Biochemist: The target is a putative 4-hydroxybenzoyl-CoA thioesterase from Hyphomicrobiales: MAIFSFDRELRFGDCDPSGIAYFPSYLNILNGVVEEFWATIGFPWPELMRVRKIGTPTVHLTCDFSRPSMFGDALTFTLRIGKVGRASLHLAHVVSGVDGMRWRAGQILAATSLVDHQAIAWPDDIRAALVSHLHADEDVQAVPS

The starting design is a 73-residue minibinder: SEVLDRYYEALKDFFHKQIGKDDPERVESREETDASGEVTYTLRLRARRGDHLFEISLRQTGEVGRLEYRRIS

How does it sit?

Structural biologist: Its fourth strand pairs with a target strand, G65, L67 and Y69 making backbone hydrogen bonds to target F65, C63 and L61. Its first helix rests against target F23, P24 and L27. Every structure and binding outcome here is computed, not measured.

Biochemist: What do E68R and Y69W do?

Structural biologist: E68 hydrogen-bonds to target H60, and Y69 lies against target T58 and V59. The mutant is predicted to bind worse. W69 keeps the strand pairing, but R68 loses the H60 bond, a possible cause.

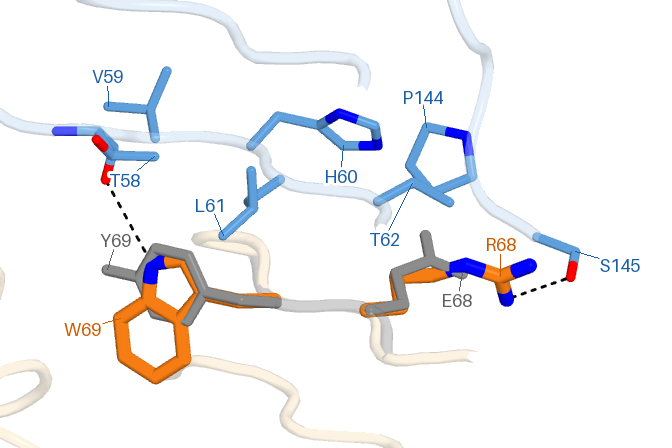
Y69W and E68R near target T58 to T62, with old side chains gray, new ones orange and target residues blue. Throughout, dashed lines are the polar contacts of just the one model drawn; the text follows the consensus of the predictions, so the two can differ.

Biochemist: And L58Y with E63Y?

Structural biologist: L58, on the third strand, has no steady contact, while loop residue E63 grazes target I20 and P68. This is a predicted gain and becomes the running best. Y58 reaches target F23 and F65, and Y63 settles against target I20 and P68. Both rings probably bury nonpolar surface.

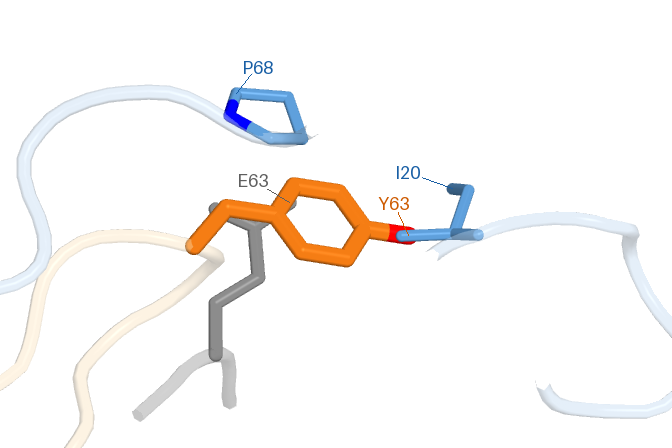
E63Y beside target I20 and P68.

Biochemist: Building on that, G65M and L67N?

Structural biologist: Both positions pair with the target strand, and L67 also touches target L61 and C63. The predicted loss is large. The pairing survives, but M65 meets target F23 and F65 while Y58 loses the latter. Crowding may hurt, as may burying a polar asparagine.

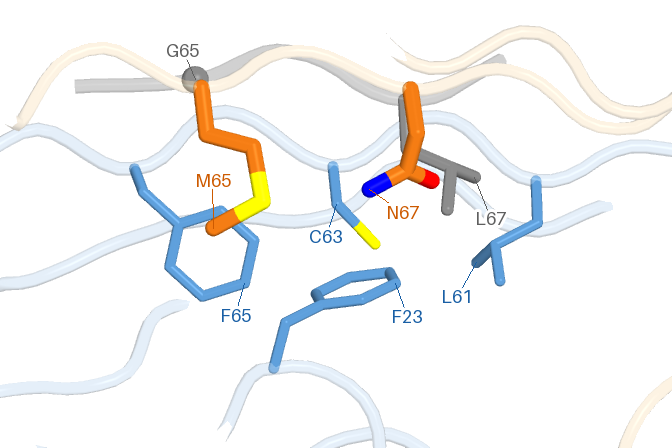
L67N and G65M among target F23, L61, C63 and F65.

Biochemist: What about H16Q and G65P?

Structural biologist: H16 has no steady contact; G65 bonds to target F65's backbone. The mutant is predicted to bind far worse. Q16 stays uninvolved, whereas P65 loses the bond, presumably because proline has no amide hydrogen.

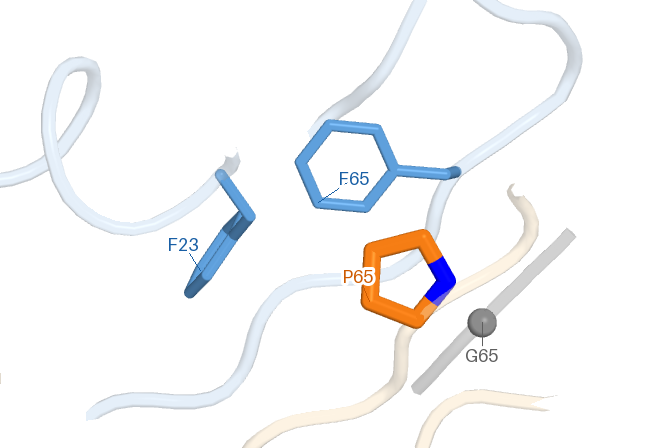
G65P beside target F23 and F65.

Biochemist: G65Y with L67R?

Structural biologist: The originals pair with target F65 and C63. The predicted effect is strongly negative. No reliable pose emerges, so I can only suspect that bulk and charge suit this nonpolar patch poorly.

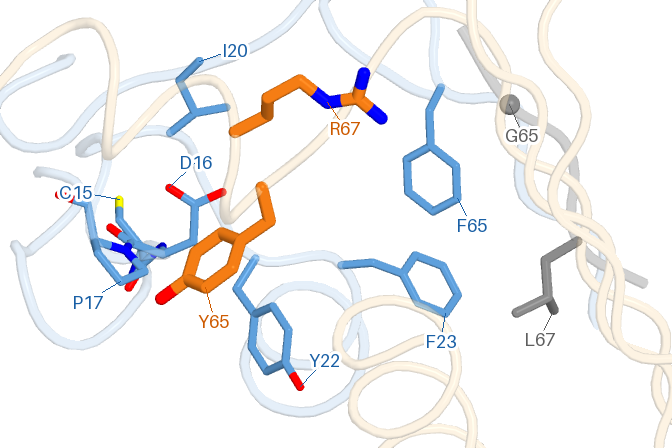
L67R and G65Y laid onto the earlier design's pose, near target I20, Y22, F23 and F65.

Biochemist: How do L11N and E68I fare?

Structural biologist: Helix residue L11 touches target F23, and E68 bonds to target H60. The pair is predicted to weaken binding greatly. Both new side chains make only glancing contact, and the binder shifts, pulling R6 and Y7 off target Y22. Either lost anchor could be responsible.

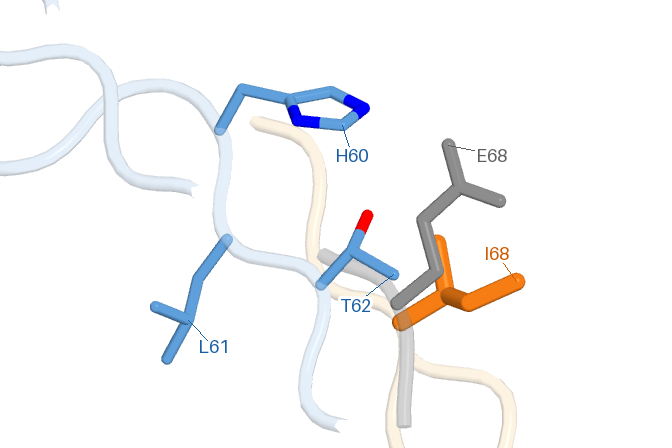
E68I near target H60, L61 and T62.

Biochemist: And L11I with E68R?

Structural biologist: The same contacts, with target F23 and H60, are involved. A large loss is predicted. I11 touches target P24 instead, and R68 forms no H60 bond. Every replacement at 68 so far drops that bond, suggesting glutamate matters.

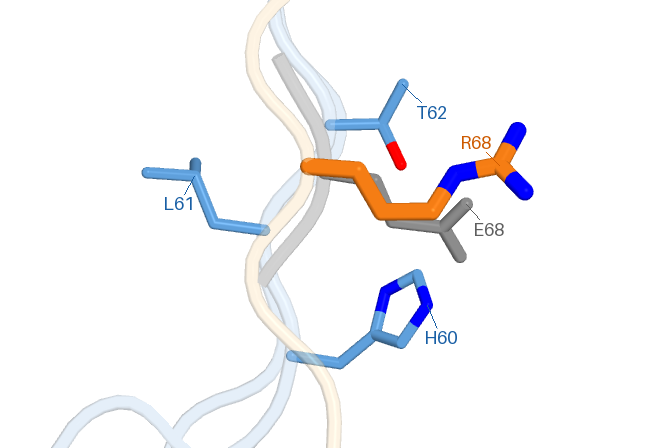
E68R near target H60, L61 and T62.

Biochemist: L11Y and R49N?

Structural biologist: L11 meets target F23, while R49, on the second strand, only brushes target H117. Predicted binding is essentially unchanged, so the running best stays. Y11 lies against target P24 and L27, and N49 has no steady contact. A ring at 11 seems tolerated.

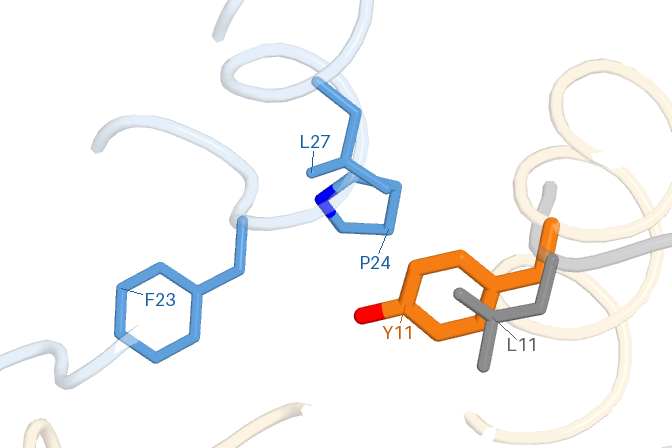
L11Y near target F23, P24 and L27.

Biochemist: What happens with Y7M and Q18L?

Structural biologist: In the helix, Y7 covers target Y22, F23 and P24, and Q18 hydrogen-bonds to target T58's backbone. The predicted effect is negative. Both new residues hardly reach the target, plausibly because methionine lacks the broad ring and leucine's side chain cannot hydrogen-bond.

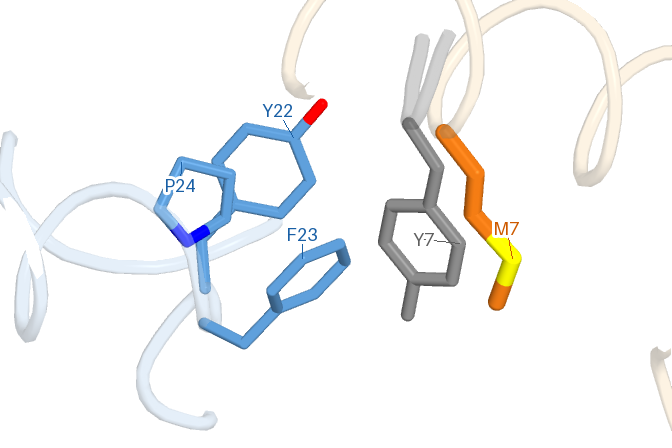
Y7M near target Y22, F23 and P24.

Biochemist: L11F together with Y58F?

Structural biologist: L11 touches target F23, and Y58 touches target F23 and F65. These replacements are predicted to strengthen binding, giving a new running best. F11 rests on target P24 and L27, F58 adds target P24, and L67 reaches target L27. The nonpolar cluster probably fits more snugly, though neither replacement can be credited alone.

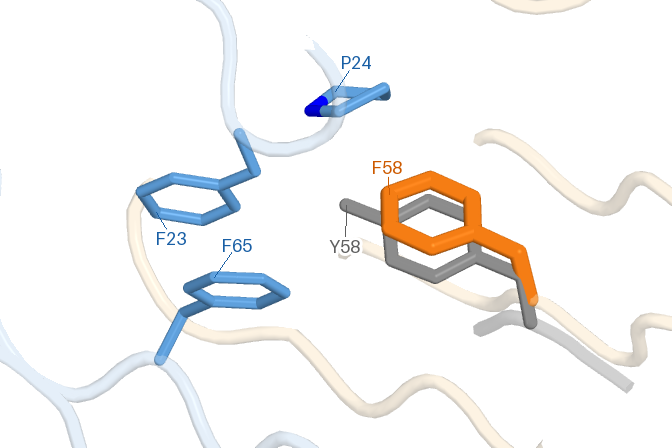
Y58F among target F23, P24 and F65.

Biochemist: From there, F11A and Q18E?

Structural biologist: F11 covers target P24 and L27; Q18 bonds to target T58's backbone and side chain. The mutant is predicted to bind much worse. A11 loses contact, probably leaving a gap, and E18 keeps only the bond to the backbone.

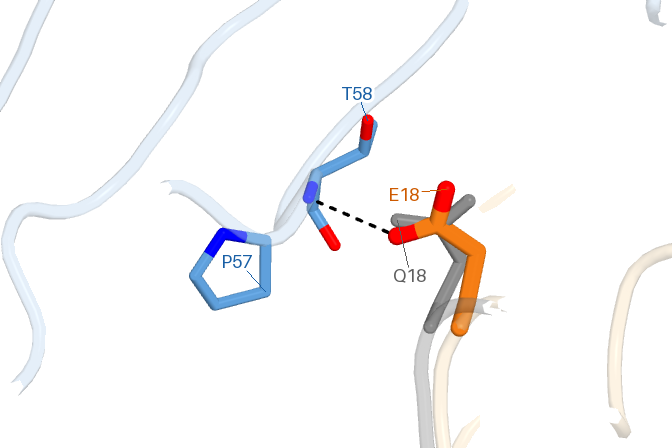
Q18E near target P57 and T58.

Biochemist: F11I with R66F?

Structural biologist: F11 spans target P24 and L27, and R66 forms a salt bridge with target D64. The predicted loss is large. I11 retains only target P24, and F66 lies against target T62 and D64, likely a poor trade for the charge pairing.

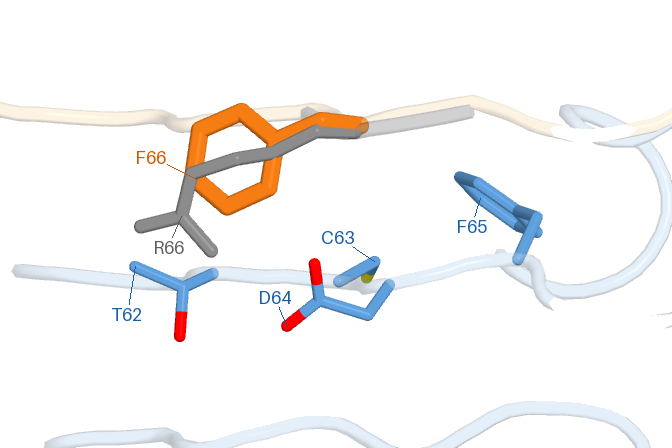
R66F beside target T62 to F65.

Biochemist: What of Y63F and G65V?

Structural biologist: Y63 sits against target I20 and P68, and G65 pairs with target F65. Binding is predicted to weaken sharply. The pose shifts, F63 leaves target I20, and Y7 leaves target Y22 and P24. Valine keeps the pairing but may not fit glycine's space.

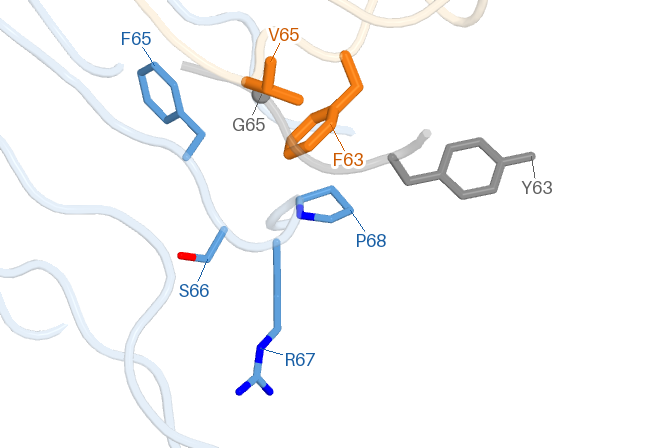
Y63F and G65V near target F65 to P68, with the old binder laid onto the new pose.

Biochemist: F14H and K17H?

Structural biologist: Helix residue F14 contacts target L27, T58 and L61, while K17 hydrogen-bonds to target N28. This is a predicted loss. H14 keeps only target L27, H17 disengages, and Q18 loses its bonds to target T58. The histidines may be too short, or at 14 too polar.

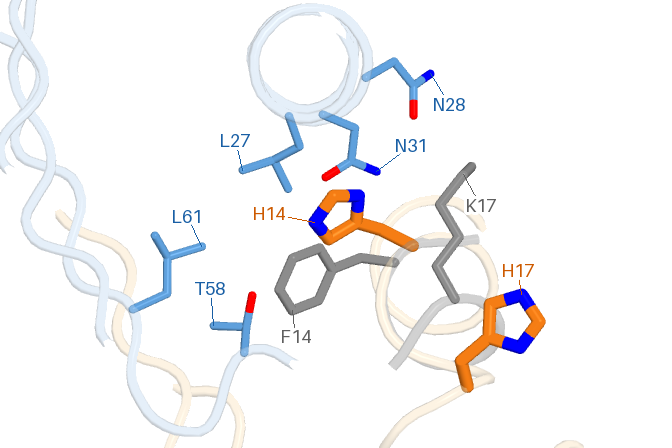
F14H and K17H near target L27, N28, N31, T58 and L61.

Biochemist: And F58I with R66I?

Structural biologist: F58 touches target F23, P24 and F65, and R66 pairs with target D64. The predicted effect is heavily negative. I58 retains just target F23, and I66 cannot form the salt bridge. Both losses probably contribute.

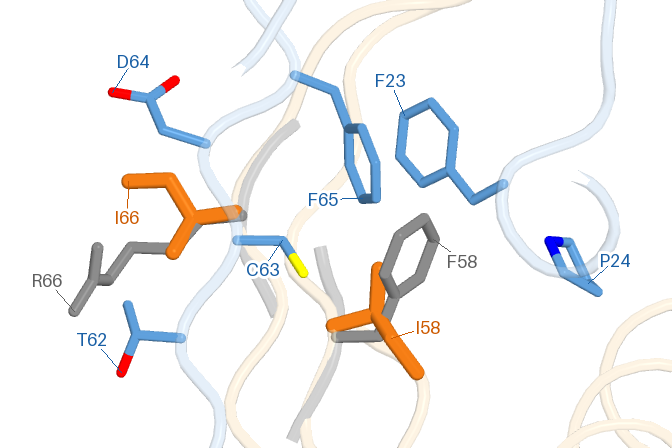
R66I and F58I near target F23, P24, D64 and F65.

Biochemist: How about Y7L and Y63T?

Structural biologist: Y7 rests on target Y22 and P24, Y63 on target I20 and P68. The mutant is predicted to bind far worse. L7 touches target F23 instead, T63 keeps only target P68, and Q18's bonds to target T58 vanish. Smaller side chains seem unable to cover these surfaces.

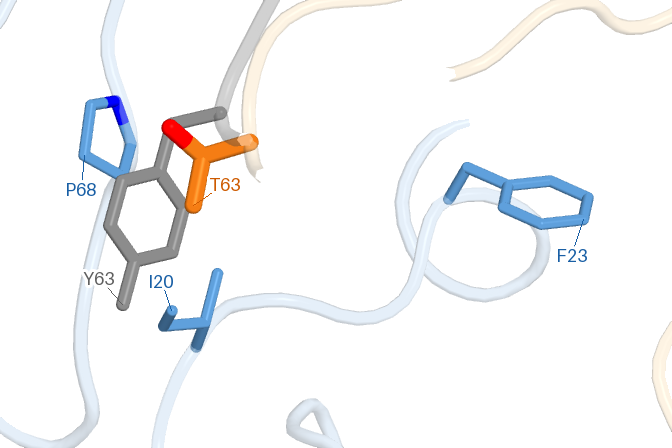
Y63T near target I20, F23 and P68.

Biochemist: K17Y and R70T?

Structural biologist: K17 bonds to target N28, while R70 skims target V59 and H60. The pair is predicted to weaken binding. T70 remains marginal, and Y17 trades the hydrogen bond for contact with target N31 and W45, perhaps unfavorably.

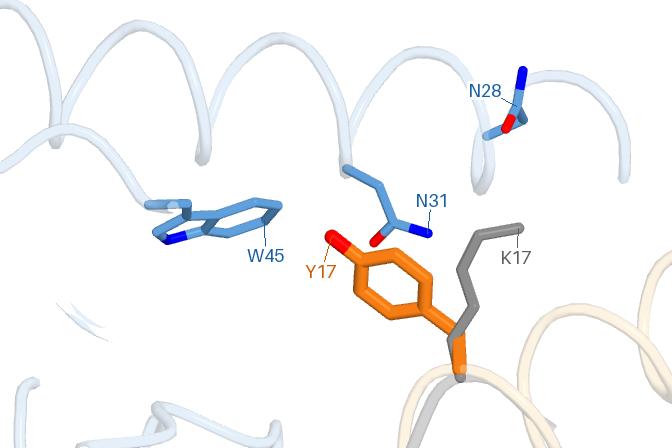
K17Y near target N28, N31 and W45.

Biochemist: R49D with G65E?

Structural biologist: R49 brushes target H117, and G65 pairs with target F65. A large loss is predicted. D49 has no steady contact, and E65 keeps the pairing, but the binder shifts and R6 and Y7 leave target Y22. Since a mutant carrying R49N was neutral, crowding at 65 is the likelier cause.

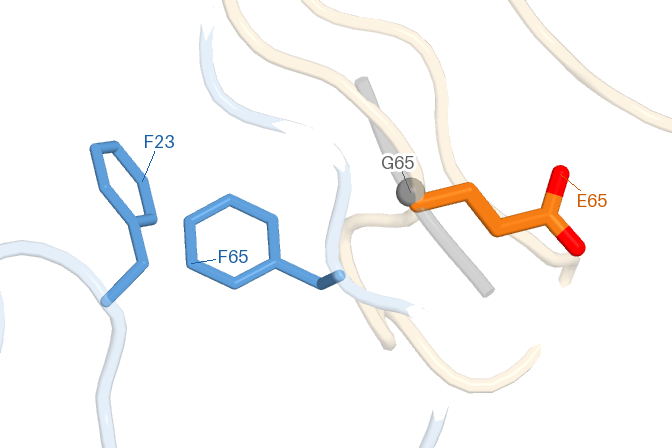
G65E beside target F23 and F65.

Biochemist: Which design is best overall?

Structural biologist: The one carrying L11F, L58F and E63Y, which has a confident modeled interface and is predicted to bind far better than the start: SEVLDRYYEAFKDFFHKQIGKDDPERVESREETDASGEVTYTLRLRARRGDHLFEISFRQTGYVGRLEYRRIS

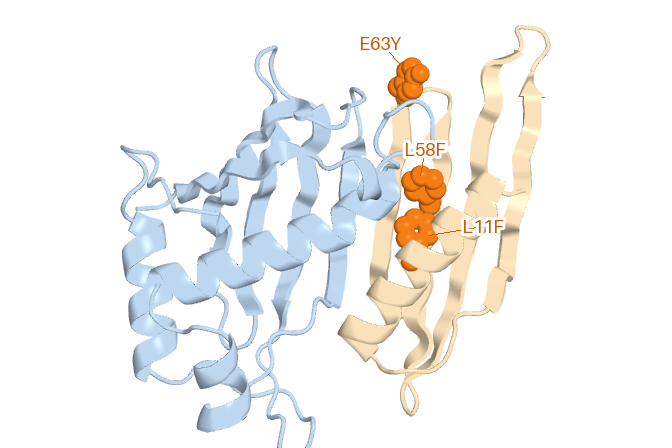
The final complex, with the target pale blue, the binder pale orange and side chains that differ from the start as orange spheres.

Biochemist: So what does this target want from a binder?

Structural biologist: The predictions favor a strand paired with target L61, C63 and F65, with glycine at binder position 65 and nonpolar L67 beside the target's hydrophobic patch. They favor aromatic rings at binder positions 7, 11, 14 and 58, covering target Y22, F23, P24, L27 and F65, and tyrosine at 63 against target I20 and P68. Around these, they favor polar partners: R66 for target D64, E68 for target H60, K17 for target N28 and Q18 for target T58.

They argue against replacing G65, shrinking the rings, making 67 polar or giving up those polar partners. Because replacements came in pairs, the recurring patterns are firmer than any verdict on a single residue.